Q: The target is a bacterial acyl carrier protein: MSVEEEVKEAIVQTLSVKPEEVKVEEKLSDSLGVDSTEMVDLTVALEKKFGVKIDAKEITKSSSPQEIVTLIESKKAAS
The starting design is a 74-residue minibinder: SNPRLDSLISTSRASIAIMESLGSSDERDLSIAFLKNLIEDAKAAPPPDAEIDKAIGETLFMLAKVVAEWRRAQ

The two are predicted to dock like this:
């Protein structure tokens, strides 16, 4: 699975949303109405799924799924 | 003075203190970092009252989740 597919899967599972609702270029807050508690849950899920450390300021509800993918790809390349 | 802002800051600080008293976990550590950033951001640019009220509720729910996780690990 690609990083993009795995990030989308994490969003779908963590936020209990439909895959078609995940708009890769839109802020999570705009497209899915995520709150701060859900962003912490998503960040934890992403850290576990990819085995990377994510600082609290690196992913926010103003992040898009595409920005999350880019961040994770950069962290995997640095390892 | 802004009593809602004061409440958000005090609730966030109290929540951090409680979380720091528990054993470390990914959820606890990320929640502490988020709340510290929330305090600094809210002081620099106070949100509208409705967003402050929502943030207080989210902070308390976040604390409850960290405590529940800690209880399950005992």
């Amino acid at each position: 699975m690609s990083v993009e597919e795995e990030v989308k899967e994490a969003i779908v599972q963590t936020l209990s949303v439909k895959p078609e609702e995940v708009k890769v270029e839109e802020k999570l807050s705009d497209s899915l109405g995520v709150d701060s508690t859900e962003m912490v849950d998503l960040t934890v899920a992403l850290e576990k799924k990819f085995g990377v450390k994510i600082d609290a300021k690196e992913i926010t509800k103003s992040s898009s799924p595409q920005e999350i993918v880019t961040l994770i790809e950069s962290k995997k390349a640095a390892s | 003075s802004n009593p809602r802002l004061d409440s958000l800051i005090s609730t966030s600080r109290a929540s951090i203190a409680i979380m720091e008293s528990l054993g470390s976990s990914d959820e606890r550590d990320l929640s502490i970092a988020f709340l510290k950033n929330l305090i600094e951001d809210a002081k620099a640019a106070p949100p509208p009252d409705a967003e402050i009220d929502k943030a207080i509720g989210e902070t308390l729910f976040m604390l409850a989740k960290v405590v529940a996780e800690w209880r399950r690990a005992q």
Where do they meet?

A: On the target, helical residues S36, T37, V40, T43 and V44 form an uncharged patch beside acidic D35, D41 and E47, with A56, K57 and K61 in a nearby loop region. The binder covers this site with its second and third helices. All structures and binding effects here are computed, and would take experiments to confirm.

Q: In the first trial, would the binder mutations D26→P and F61→R be worth keeping?

A: Yes, predicted binding improves, and this becomes the baseline, the best design so far. In helix 2, D26 sits near the target's like-charged E47, whereas proline rests against target V44. In helix 3, F61 lies against target T37, whereas arginine forms a salt bridge with target D35. Both plausibly suit an acidic surface, but their contributions can't be separated.

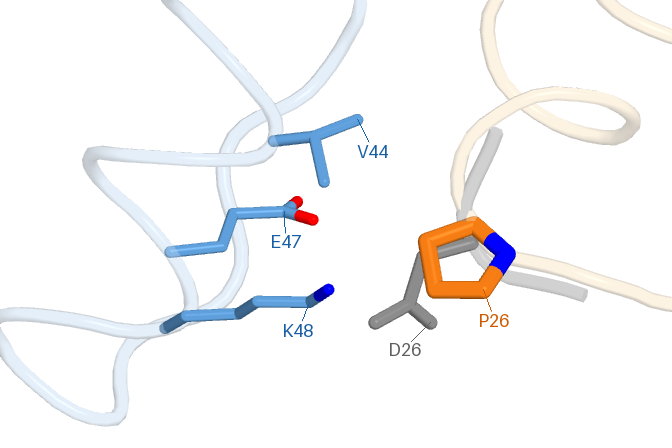
D26→P near target V44, E47 and K48, with the old side chain gray, the new one orange and target residues blue. Here and below, any dashes link polar atoms that lie close in one sampled model; the text follows the consensus of the predictions, so the two can differ.

Q: Would you expect E58→H with M62→L to loosen the binder's hold?

A: Yes, the predicted hold loosens greatly. In helix 3, E58 hydrogen-bonds to target S36 and lies against target D35 despite their shared charge, while M62 covers target S36 and V40. The variant can't be placed reliably on the target, so its contacts are unknown, and either mutation could be responsible.

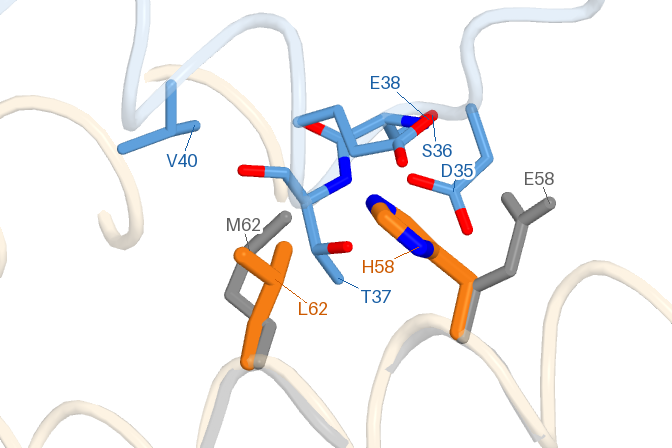
E58→H and M62→L laid onto the earlier design's pose, near target D35, S36, T37 and V40.

Q: So if I introduce L30→N and A33→W, does binding go down?

A: Yes, it is predicted to drop steeply. In helix 2, L30 nestles against target T43 and A56, and A33 just grazes that alanine. No dependable bound arrangement emerges. Asparagine may sacrifice hydrophobic packing, tryptophan may crowd the target's loop, or both.

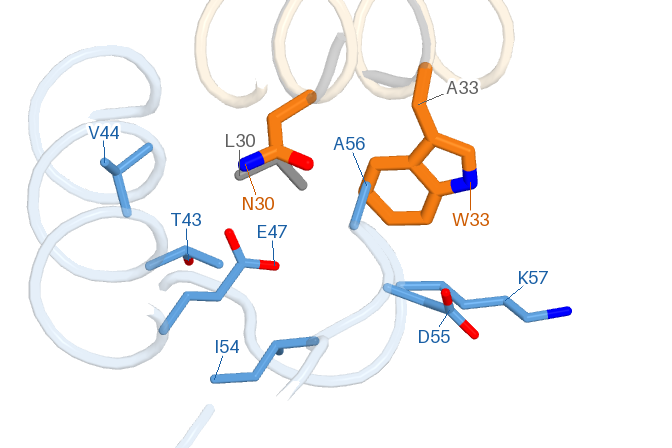
L30→N and A33→W laid onto the earlier design's pose, near target T43, V44, A56 and K57.

Q: Would the P26→N variant be a stronger or a weaker candidate?

A: Weaker, the predictions suggest. Asparagine meets target V44 just as proline does, but the binder's L30 trades its contact with target A56 for one with V44. Proline's rigid ring may help set how helix 2 lies across the site.

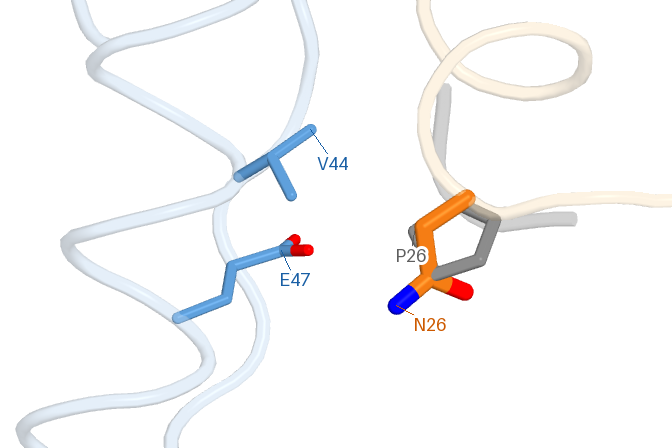
P26→N beside target V44 and E47.

Q: Does L30→F with E58→W help or hurt?

A: It hurts predicted binding badly. Large aromatic rings replace both the leucine against target T43 and A56 and the glutamate bonded to target S36. They may not fit, though the modelled complex is too uncertain to show where the trouble lies.

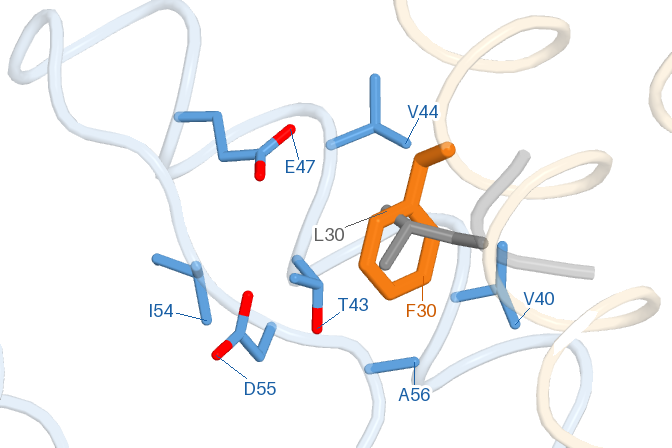
L30→F among target V40, T43, V44 and A56.

Q: Would E58→F alone bind less well than the baseline?

A: Yes, far less well in the prediction, with no trustworthy placement. Phenylalanine removes a negative charge near target D35, but its side chain can't hydrogen-bond to target S36. Glutamate's polar contact and shape seem to be worth more than relief from that repulsion.

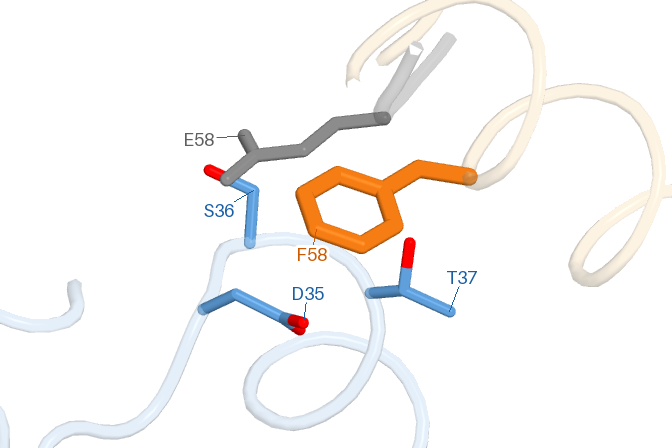
E58→F beside target D35, S36 and T37.

Q: Would M62→W be worth adopting?

A: No, computed binding declines sharply. Methionine's flexible chain fits against target S36 and V40, while the tryptophan variant has no clear binding position. A broad, rigid ring is probably too much so close to the target's helix.

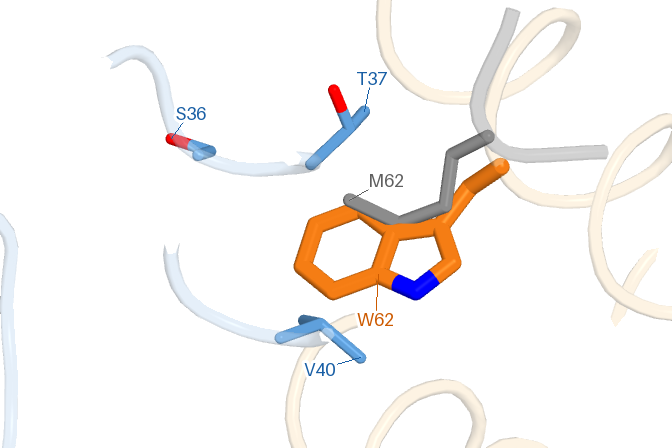
M62→W facing target S36, T37 and V40.

Q: Would E58→H together with R61→L loosen the hold?

A: Yes, it is expected to loosen a great deal. The pair removes the glutamate that bonds to target S36 and the arginine that pairs with target D35. Helix 3 may lose its polar anchoring there, but the new contacts can't be read with confidence.

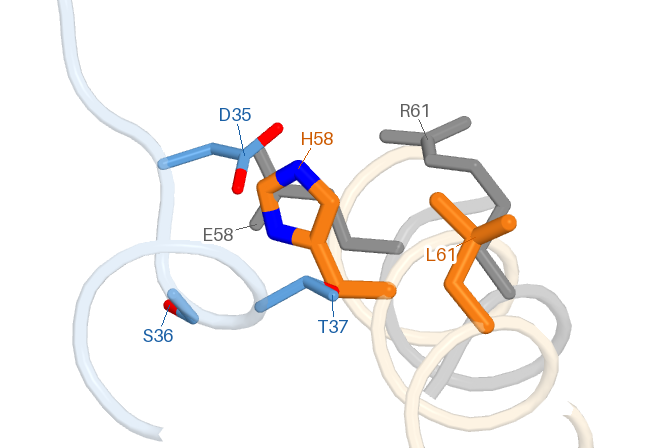
E58→H and R61→L near target D35, S36 and T37.

Q: If I introduce just L30→E, does binding go down?

A: Yes, predicted binding falls a long way, and the binder's placement becomes uncertain. Leucine offers target T43 and A56 a nonpolar surface. Glutamate would put a charge there, likely costly to bury and unwelcome on an already acidic target.

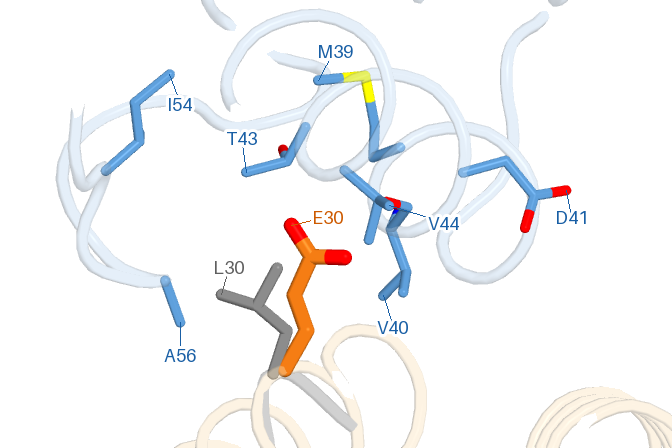
L30→E laid onto the earlier design's pose, near target V40, T43, V44 and A56.

Q: Is a variant with R61→A and K65→R a stronger or a weaker candidate?

A: Weaker, as modelled. In the baseline, these helix 3 residues form salt bridges, R61 with target D35 and K65 with target D41. Alanine can't make the first, and arginine keeps the charge for the second but changes its geometry. Without a reliable structure, neither can be singled out.

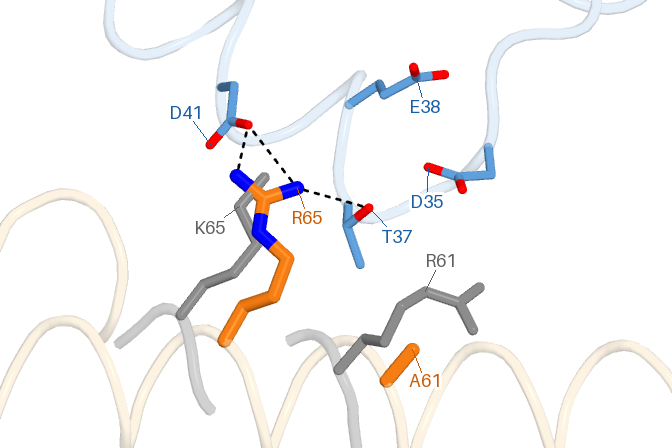
R61→A and K65→R near target D35, T37, E38 and D41.

Q: Do E27→V and F34→S help or hurt?

A: They help predicted binding, and both join the baseline. In helix 2, E27 leans on target V44, while valine only brushes target V40, D41 and V44. F34 lies against target S36, while serine just reaches target A56. These lighter contacts don't explain the gain. Removing an acid near target D41 may matter, but this trial doesn't isolate it.

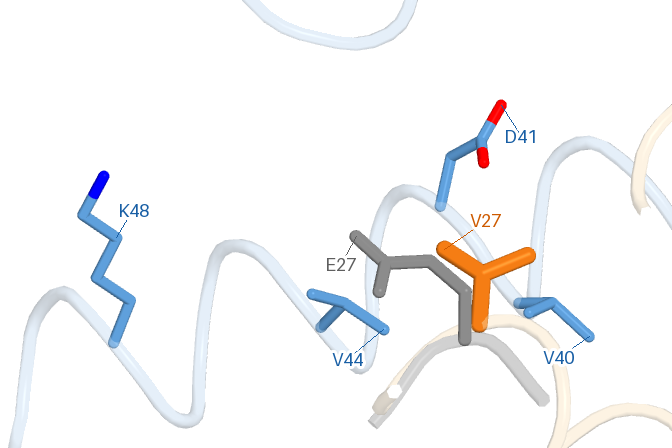
E27→V near target V40, D41, V44 and K48.

Q: Would S31→N bind less well than this new baseline?

A: Yes, much less well, by the prediction. S31 in helix 2 only skims target V40, and the asparagine variant has no reliable fit. A light contact may mark a tight space with room only for a small side chain.

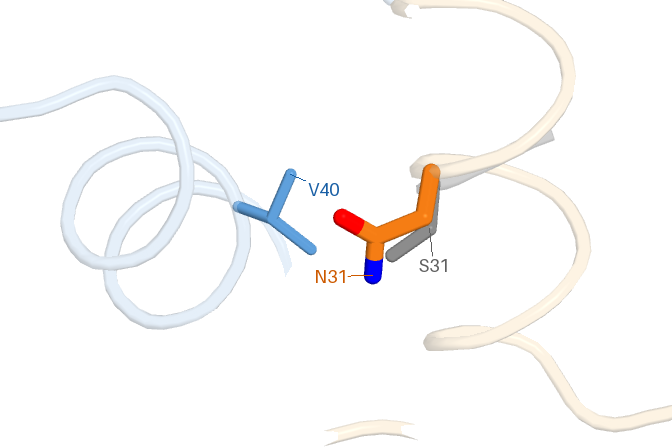
S31→N opposite target V40.

Q: Would E58→D be worth keeping?

A: No, modelled binding declines. In this baseline, E58 lies against target D35, hydrogen-bonds to target S36 and forms a salt bridge with target K61. Aspartate, one carbon shorter, loses all three while staying near the like charge of D35. Reach apparently matters here, and the charge alone isn't enough.

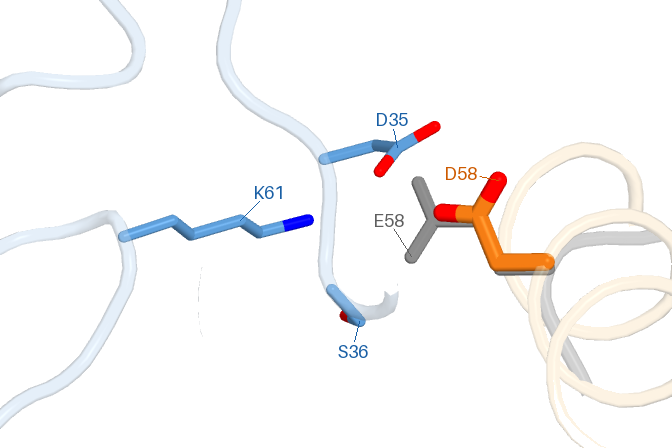
E58→D near target D35, S36 and K61.

Q: Would you expect N37→G to loosen the hold?

A: Yes, the computed hold loosens. N37 in helix 2 rests against K57 in the target's loop, which glycine scarcely reaches. The lost packing may be the cause, and glycine also tends to destabilize helices.

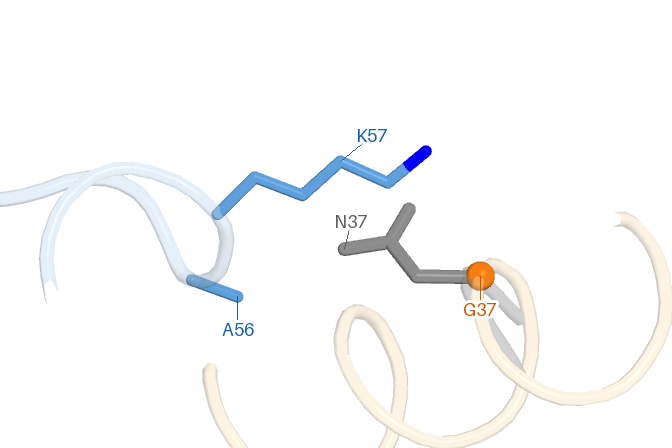
N37→G beside target A56 and K57.

Q: So if I introduce V27→R, does binding go down?

A: No, predicted binding goes up greatly, and R27 enters the baseline. Where valine hardly engages the target, arginine forms a salt bridge with target D41. Helix 3 gains contacts too: E58 makes a backbone hydrogen bond with target T37, M62 meets target V40, and K65 meets T37, although P26 eases off target V44. The new charge pair seems to settle the wider interface.

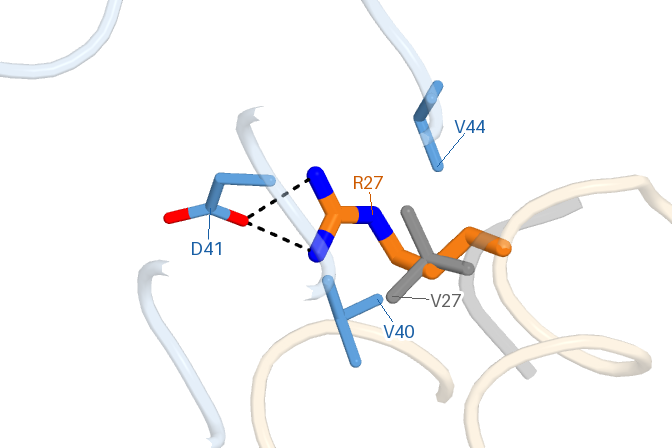
V27→R near target V40, D41 and V44.

Q: Would S31→T make a stronger or a weaker candidate?

A: Weaker, going by the prediction. Threonine, like serine, only grazes target V40. The binder's E58 gains a hydrogen bond to target S36, but its M62 loses contact with V40. As with asparagine, extra bulk may disturb a close fit.

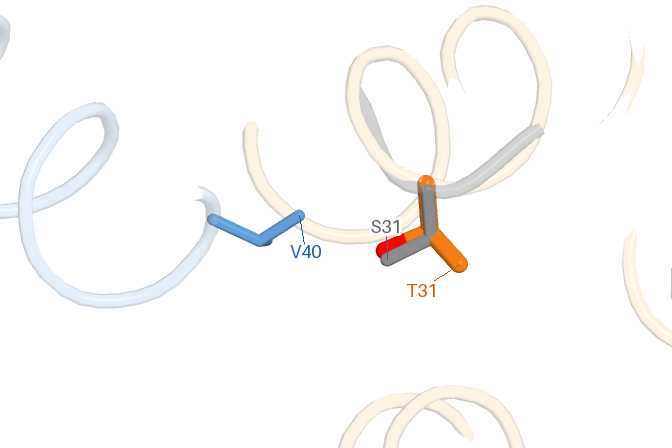
S31→T opposite target V40.

Q: Does P26→V with R27→N help or hurt?

A: It hurts modelled binding severely. Valine, like proline, makes only glancing contact with target V44 and E47. Asparagine gives up the salt bridge to target D41 and merely brushes target V40 and V44, while the binder's M62 comes away from target T37. The lost bridge is a plausible cause, but replacing proline may contribute.

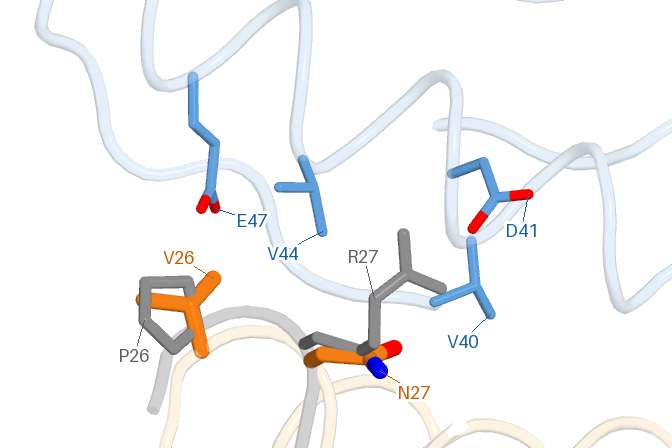
P26→V and R27→N near target V40, D41, V44 and E47.

Q: Which design ranks best overall?

A: The one carrying D26→P, E27→R, F34→S and F61→R. It is predicted to bind far better than the start, with a confidently modelled interface. Its sequence is: SNPRLDSLISTSRASIAIMESLGSSPRRDLSIASLKNLIEDAKAAPPPDAEIDKAIGETLRMLAKVVAEWRRAQ

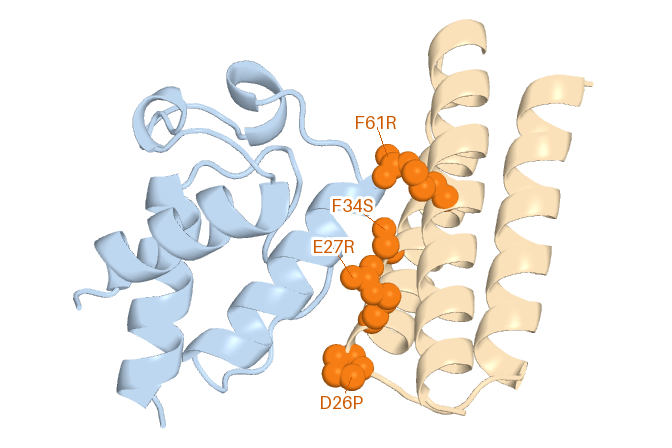
The final complex, with the target pale blue, the binder pale orange and side chains that differ from the start as orange spheres.

Q: What does this target want from a binder?

A: The predictions favor a nonpolar center bordered by positive charge. The binder's L30 covers target T43, V44 and A56, and its flexible M62 covers target S36, T37 and V40. Around them, R27 and K65 pair with target D41, and R61 with target D35. N37 supplies packing against target K57. Binder position 58 is the exception on charge: glutamate beats every replacement tried, despite lying next to target D35.

The predictions also favor proline over asparagine at binder position 26 and a small serine at 31. They argue against an acid at 30, bulky aromatics at 58 or 62, a shorter acid at 58 and glycine at 37. Acids at 26 and 27 look best avoided too, though that evidence comes from paired mutations.